Biochemist: The target is PdeM, a ligase-associated DNA damage response endonuclease from Bacteroidota, possibly just one domain of it. The site is mostly strands and their neighboring loops, and we begin with a 93-residue minibinder.

Target: MLEISLMGEQVRLLPEKAMYWEAKKSLIVSDLHWGKSAHFRKHGIAIPNQTQTGDEIRLASLIRRHRPERLIIAGDLFHSKSNQQVEVFSHFRQAHQSLHIDLVVGNHDILPRETYDAFRLEFHSECLTEGPFCFAHDMIPGKEQFVIHGHVHPALKIKSPGYNQPALKLCCFAEDRDRMILPAFGEFTGTHVLEAAHFRHLYLVAEQNVIQWK

Starting binder: SDDDLDEDYEITVSVLRVDEDDPDWVRLEINLRNIDTGRTISLPLRFYVVRDDDGDDETVTASSRDGDDDDDDNTFLLRRVGPGQYEAVSASR

Predicted complex (target, then binder):
């Protein structure tokens, strides 16, 4: 993990693609896309991967290690699909009944309201403002608070010059003057390669470490 | 500031170990050397290695993800030097 100061607050950037806000005992994630599957391809045959179980294990491990009082989900909890996603999340919710969960609505969070109420989620349509922060799914221009948001699925591509040279693409946290973009928590989400020059700081996720790149 | 510009890196790879619990996965050390400054960073990362049924392929691909076709894949070439043993393939200069 990497400990940094954001707007005077101590936060931990976690290699599991999450942020921990120490003063508020809050774990922050974005873009879980609960229910999205990746395919394992062997000998040209597509074999579904159980990505949902892997992401659940990672999240449960974070909760066990950090003992947060609260989970803040900065949008896209579900991948806007079947009741199977709801059933799997229901098992997670039952395992963590004392955890307070705030959901800031994302583009794919389109299930009926009673579904979210049954999970005992605190629902936020635009942002959750607390202290110096505004937690949102996407950037909110002109906000007084520092915006912590997802949606972008940020990555940095590191390349060698020349033709057919190797490159490395890693998910990152991306910090600007008025916002931080979280990496997508869901492991098999797509990524968007950032222009590094547009950000003050970039923090690369490298398996078990978070490394400040700039 | 010059720190805001995208920079080019020399990327080299070495094999750290095969995962004993899952031999289809290998740990590589990805070494990044900034071409202009000479600064180096080393990243230990885990990769999936595609194996054929008899394991006779001399050159194999290590990928950061198995079977997803989107832009998330990092790939490097390895040479098989024995059962469950690999070494990195250096790029020619």
């Amino acid at each position: 993990m990497l400990e940094i100061s954001l707007m005077g607050e101590q936060v931990r950037l976690l290699p599991e693609k999450a942020m921990y806000w120490e003063a508020k005992k809050s774990l922050i994630v974005s873009d879980l896309h609960w229910g999205k599957s990746a395919h394992f391809r062997k000998h040209g045959i597509a074999i579904p991967n159980q990505t949902q179980t892997g992401d659940e294990i990672r999240l449960a491990s974070l909760i066990r290690r950090h003992r947060p009082e609260r989970l803040i989900i900065a949008g896209d909890l579900f991948h806007s699909k079947s009741n199977q996603q709801v059933e799997v999340f229901s098992h997670f919710r039952q395992a963590h009944q004392s955890l307070h969960i705030d959901l800031v609505v994302g583009n794919h969070d389109i299930l009926p309201r009673e579904t979210y109420d049954a999970f005992r989620l605190e629902f936020h349509s635009e942002c959750l403002t607390e202290g110096p922060f505004c937690f949102a799914h996407d950037m909110i221009p002109g906000k007084e608070q520092f915006v912590i948001h997802g949606h972008v699925h940020p990555a940095l591509k590191i390349k060698s010059p020349g033709y057919n040279q190797p490159a490395l693409k890693l998910c990152c946290f991306a910090e600007d003057r008025d916002r931080m973009i979280l990496p997508a928590f869901g492991e098999f989400t797509g990524t968007h390669v950032l222009e590094a020059a547009h950000f003050r700081h970039l923090y690369l996720v490298a398996e078990q470490n978070v490394i400040q790149w700039k | 500031s010059d720190d805001d510009l995208d920079e080019d890196y020399e990327i080299t790879v070495s094999v750290l170990r095969v995962d004993e619990d899952d031999p289809d996965w290998v740990r590589l050390e990805i070494n990044l050397r900034n071409i202009d400054t000479g600064r180096t960073i080393s990243l230990p990362l885990r990769f999936y290695v595609v194996r054929d049924d008899d394991g006779d392929d001399e050159t194999v691909t290590a990928s950061s993800r198995d079977g997803d076709d989107d832009d998330d894949d990092n790939t490097f070439l390895l040479r098989r030097v024995g059962p469950g043993q690999y070494e990195a393939v250096s790029a020619s200069r």

Structural biologist: Every structure here is a prediction, and every binding outcome is computed from those structures rather than measured.

Biochemist: What happens when the binder's arginine 27 goes to histidine and asparagine 74 to tryptophan?

Structural biologist: Binding is predicted to be severely impaired. Arg27 forms a salt bridge with target Glu207, while Asn74 rests against target Leu168 and Lys169 and hydrogen-bonds to the latter's backbone. The candidate has no reliable pose, so its contacts cannot be read.

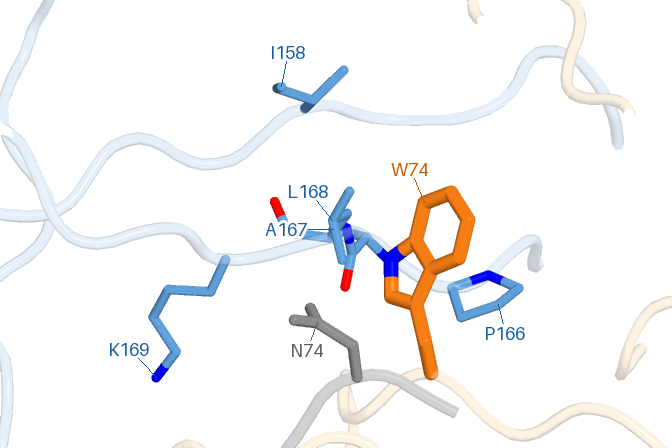
Asparagine 74 to tryptophan near target Leu168 and Lys169, with the old side chain gray, the new one orange and target residues blue. Only one of the repeated predictions is pictured each time, with dashes for its possible hydrogen bonds; a bond that most other predictions lack is treated as absent in the text.

Biochemist: Back on the starting design, aspartate 68 to arginine with phenylalanine 76 to leucine?

Structural biologist: That pair is computed to be strongly unfavorable. Arg68 gains contacts with target Glu187 and Phe188, and position 76 still only grazes the target. But the binder shifts, pulling its Leu32 and Leu45 off target Leu168, which may cost more than the new contacts repay.

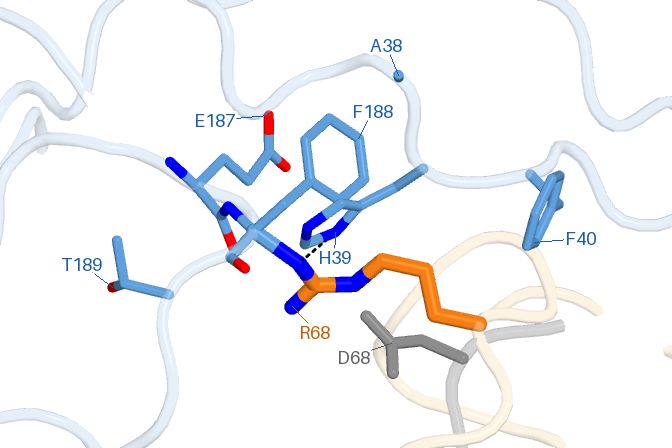
Aspartate 68 to arginine near target Glu187 and Phe188.

Biochemist: Glutamate 7 to asparagine?

Structural biologist: Predicted binding is essentially unchanged. Glu7 only brushes target Lys159, so little is lost when asparagine makes no lasting contact.

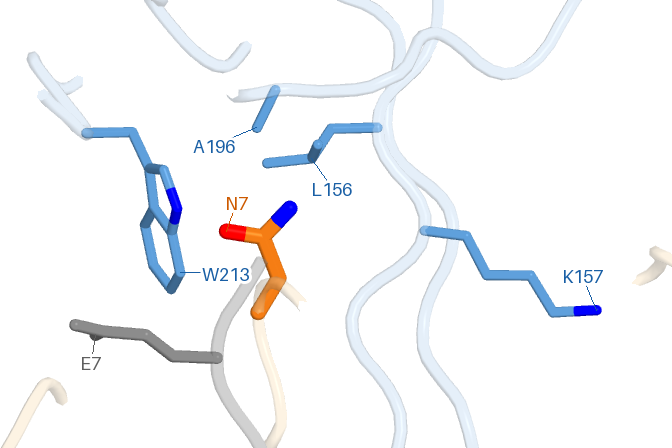
Glutamate 7 to asparagine, with target Leu156, Lys157 and Trp213.

Biochemist: Isoleucine 11 to glutamine, isoleucine 35 to leucine, aspartate 66 to tyrosine and aspartate 72 to glutamine?

Structural biologist: This candidate is less likely to bind, by the model. Ile11 nestles among target Ile158, Lys159, Pro166 and Ala167; polar glutamine keeps only the backbone hydrogen bond to target Ser160. Positions 35, 66 and 72 lose target Pro161, Phe40 and Lys169, respectively. Lost nonpolar packing is a plausible cause, but no substitution is isolated.

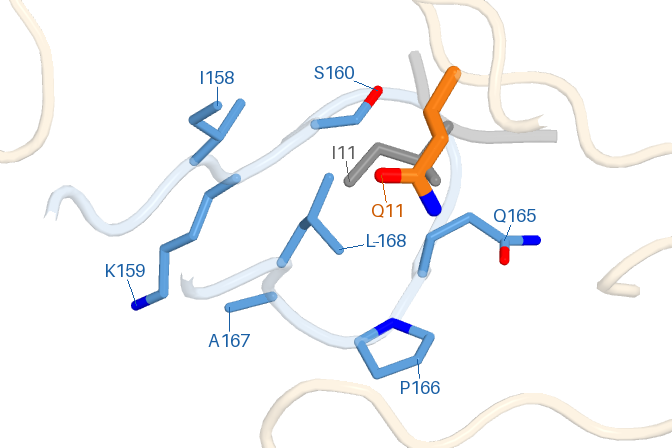
Isoleucine 11 to glutamine among target Ile158, Ser160, Pro166 and Ala167.

Biochemist: And glutamate 10 to phenylalanine?

Structural biologist: It is computed to be neutral. The pose moves, but either side chain merely skims target Ser160, leaving the ring little to bury against.

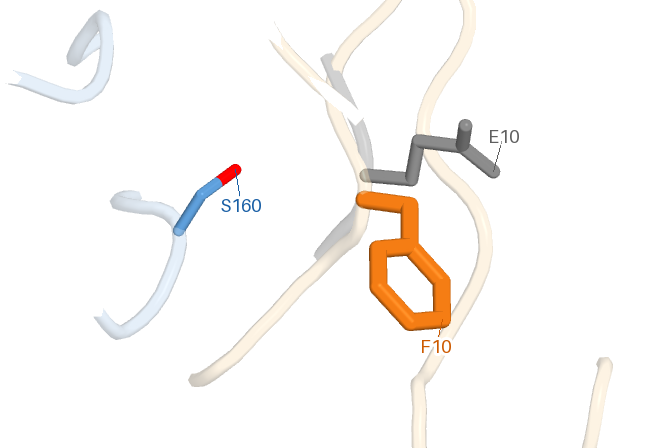
Glutamate 10 to phenylalanine beside target Ser160.

Biochemist: What about isoleucine 11 to phenylalanine with leucine 45 to methionine?

Structural biologist: They are predicted to impair binding. Phe11 reaches target Tyr163 and Leu168 but leaves Pro166 and Ala167, and position 45 trades target Leu168 and Ala206 for Leu170. The binder shifts and its Tyr9 loses backbone hydrogen bonds, suggesting that nonpolar character is insufficient without the shape to match.

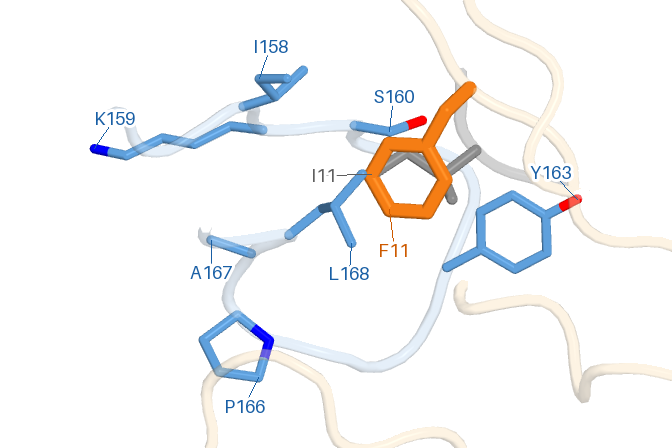
Isoleucine 11 to phenylalanine near target Ile158, Tyr163 and Leu168.

Biochemist: Tyrosine 9 to glutamate?

Structural biologist: By the model, binding is about as likely as before. Glutamate still lies against target Ile158 and Trp213 and keeps the backbone bonds, so the ring seems dispensable. The pose adjusts, with binder Asp73 engaging target Lys157 and Lys169 as binder Asp72 loses its salt bridge.

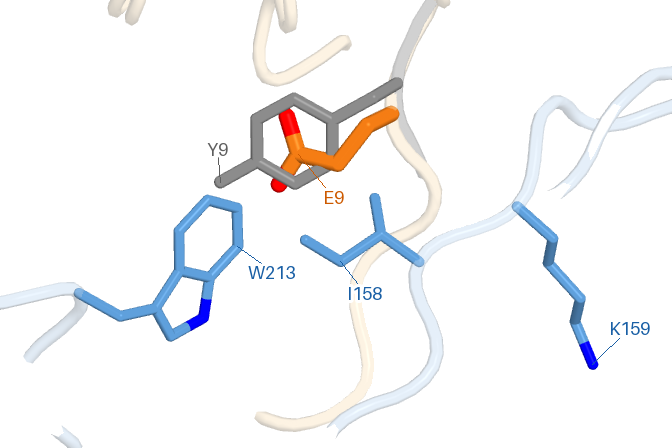
Tyrosine 9 to glutamate beside target Ile158, Lys159 and Trp213.

Biochemist: Glutamate 7 to leucine, glutamate 10 to alanine, arginine 27 to histidine and arginine 46 to lysine?

Structural biologist: Together they make little difference to predicted binding. Positions 7 and 10 stay peripheral, while 27 and 46 lose their bonds to target Glu207, apparently at little cost. Since histidine 27 is tolerated here, tryptophan 74 becomes the likelier culprit in the first candidate.

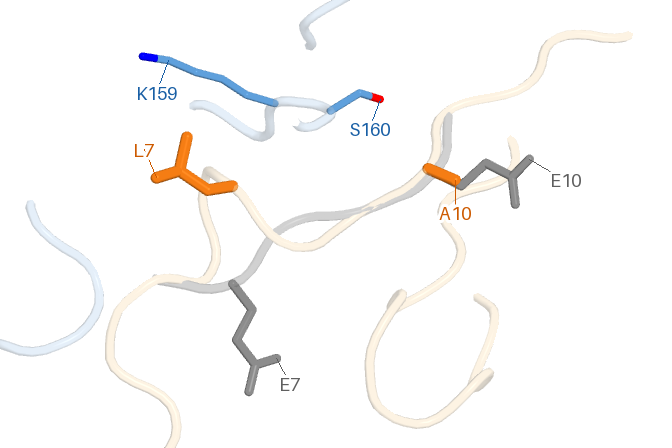
Glutamate 7 to leucine and glutamate 10 to alanine near target Lys159 and Ser160, with the old binder overlaid on the new pose.

Biochemist: Tryptophan 25 to glutamate?

Structural biologist: This substitution is predicted to improve binding, and the candidate becomes the working design. Neither side chain holds any contact with the target. As the pose shifts, binder Asp73 takes over from Asp72 at target Lys169 and also pairs with target Lys157. Glutamate 9 brings a similar exchange without benefit, so the contacts don't fully explain the gain.

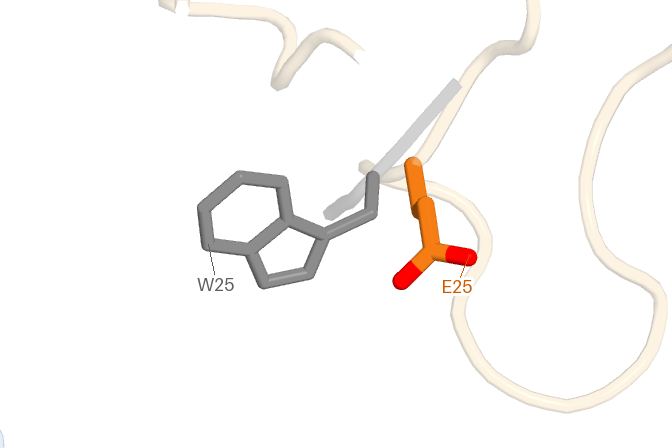
Tryptophan 25 to glutamate, with no target residue near enough to draw.

Biochemist: On that background, aspartate 6 to proline, glutamate 10 to valine, serine 14 to threonine and aspartate 36 to arginine?

Structural biologist: The set is computed to be favorable, and all four join the working design. Where Asp6 has no stable partner, proline settles against target Leu156, Ile158 and Ala196, a nonpolar patch suited to its ring. Val10 remains marginal, and positions 14 and 36 stay clear of the target. Binder Arg39 gains a hydrogen bond to the backbone of target Trp213, though some packing elsewhere goes. Proline is the tempting explanation, but it isn't isolated.

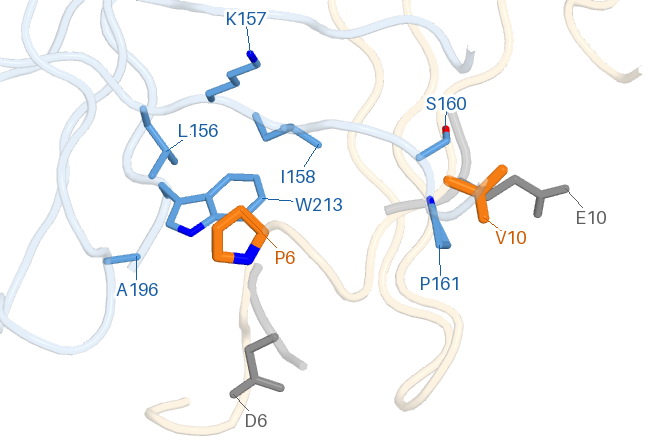
Aspartate 6 to proline and glutamate 10 to valine near target Leu156, Ile158, Ser160 and Ala196, with the old binder overlaid on the new pose.

Biochemist: Glutamate 7 to leucine, tyrosine 9 to glutamine, arginine 65 to leucine and aspartate 73 to asparagine?

Structural biologist: The model makes this candidate far less likely to bind. Leu7 drifts clear, Gln9 preserves the packing at its position, and Leu65 gains target Phe40. However, uncharged Asn73 loses the salt bridges to target Lys157 and Lys169, and binder Pro6 slips off target Ile158. Those losses probably contribute.

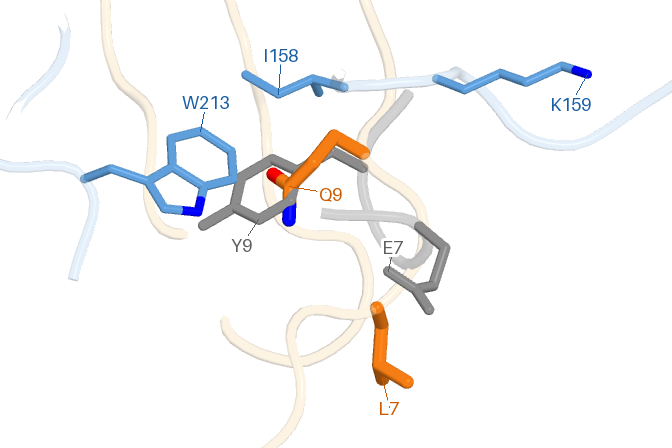
Tyrosine 9 to glutamine and glutamate 7 to leucine near target Ile158, Lys159 and Trp213.

Biochemist: Aspartate 4 to tyrosine with aspartate 8 to asparagine?

Structural biologist: Binding is predicted to improve, so the working design takes both. Asp4 scarcely reaches target Trp213, whereas tyrosine lies against Trp213 and target Lys214 and adds a backbone hydrogen bond. Its broad ring plausibly suits that surface. Position 8 makes no steady contact either way, though removing its charge could matter too.

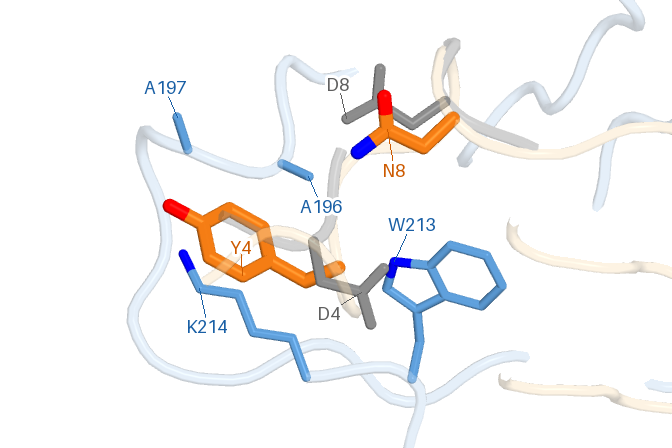
Aspartate 4 to tyrosine and aspartate 8 to asparagine, with target Trp213 and Lys214.

Biochemist: Isoleucine 11 to phenylalanine on its own?

Structural biologist: It is computed to be unfavorable. The ring touches more target residues, adding Lys159 and Leu168, but the backbone bond to target Ser160 disappears. Binder Leu32 also loses target Leu168, and binder Arg46 its backbone bond to target Glu207. The extra bulk seems to disturb the surrounding fit.

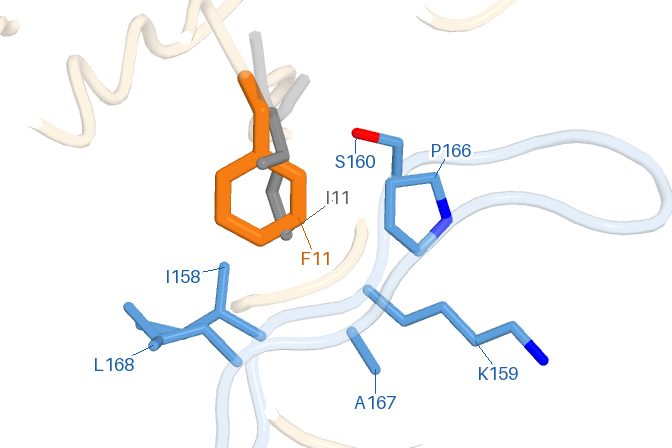
Isoleucine 11 to phenylalanine among target Ile158, Ser160, Pro166 and Leu168.

Biochemist: Proline 6 to leucine, valine 10 to serine, isoleucine 30 to tyrosine and aspartate 68 to lysine?

Structural biologist: They are predicted to impair binding greatly. Leu6 retains only target Ile158 from proline's patch, Ser10 loses a glancing contact, and Lys68 sits near target Lys17, where like charges may repel. Tyr30 gains packing against target Leu168, but the pose shifts and binder Ile11 leaves target Pro166 and Ala167.

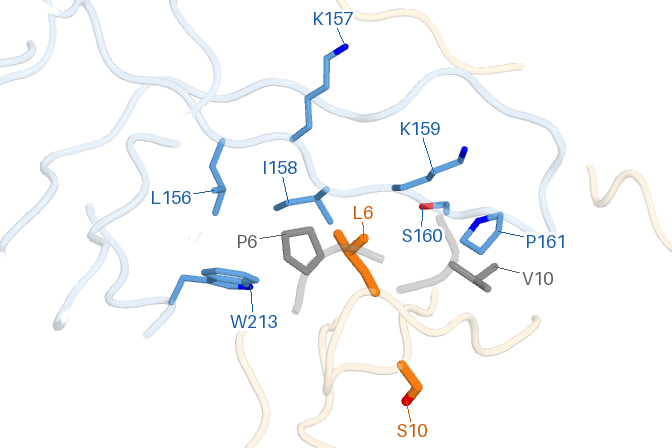
Proline 6 to leucine and valine 10 to serine near target Leu156, Ile158 and Ser160.

Biochemist: Aspartate 24 to glutamine?

Structural biologist: The computed effect is negligible. Only faint contacts with target Lys42 and His43 are lost, and the working design stays as it is.

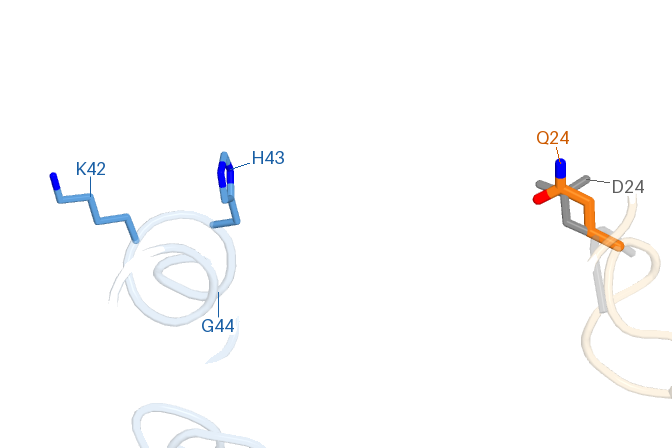
Aspartate 24 to glutamine near target Lys42 and His43.

Biochemist: Proline 44 to threonine, leucine 45 to arginine, serine 63 to alanine and aspartate 66 to glutamate?

Structural biologist: This combination is much less likely to bind, by the model. Positions 44, 63 and 66 have little contact before or after. Arg45 swaps leucine's packing on target Leu168 and Ala206 for a salt bridge with target Glu207, probably a poor trade. The pose shifts, and binder Asn74 loses its backbone pairing with target Ala167.

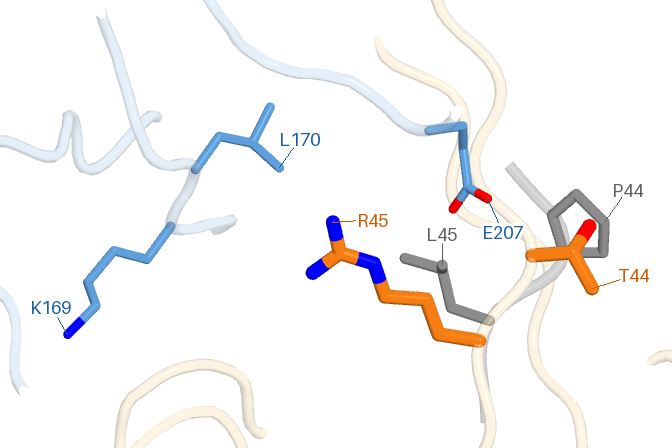
Leucine 45 to arginine and proline 44 to threonine near target Leu170 and Glu207, with the old binder overlaid on the new pose.

Biochemist: Which design comes out best?

Structural biologist: The working design, carrying Tyr4, Pro6, Asn8, Val10, Thr14, Glu25 and Arg36. Its modelled interface is confident, and it is predicted to bind far better than the start.

Final binder: SDDYLPENYVITVTVLRVDEDDPDEVRLEINLRNIRTGRTISLPLRFYVVRDDDGDDETVTASSRDGDDDDDDNTFLLRRVGPGQYEAVSASR

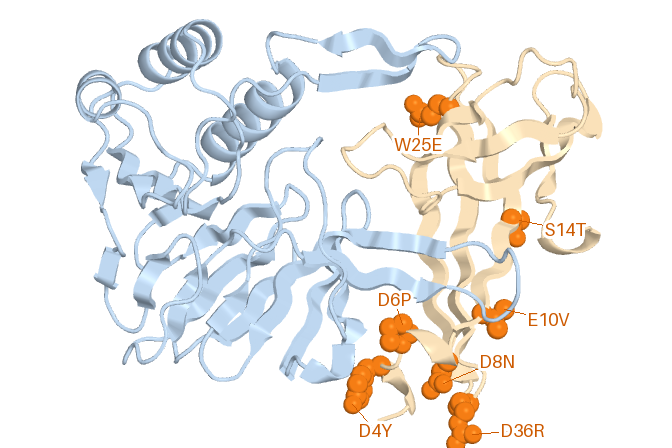
The final complex, with the target pale blue, the binder pale orange and side chains differing from the start as orange spheres.

Biochemist: So what does this target want from a binder?

Structural biologist: The predictions favor well-fitted nonpolar side chains over target Ile158, Pro166, Leu168 and Ala206, supplied by binder Ile11, Leu32 and Leu45. They also favor proline at binder position 6 for the patch around target Leu156, tyrosine at 4 against target Trp213, aspartate at 73 between target Lys157 and Lys169, and compact Asn74 bonding to the target backbone. Binder positions 7, 10 and 24 appear tolerant.

They disfavor phenylalanine at 11 most directly. On the weaker evidence of combined substitutions, they also argue against glutamine at 11, methionine or arginine at 45, positive charge at 68, losing the charge at 73 and tryptophan at 74.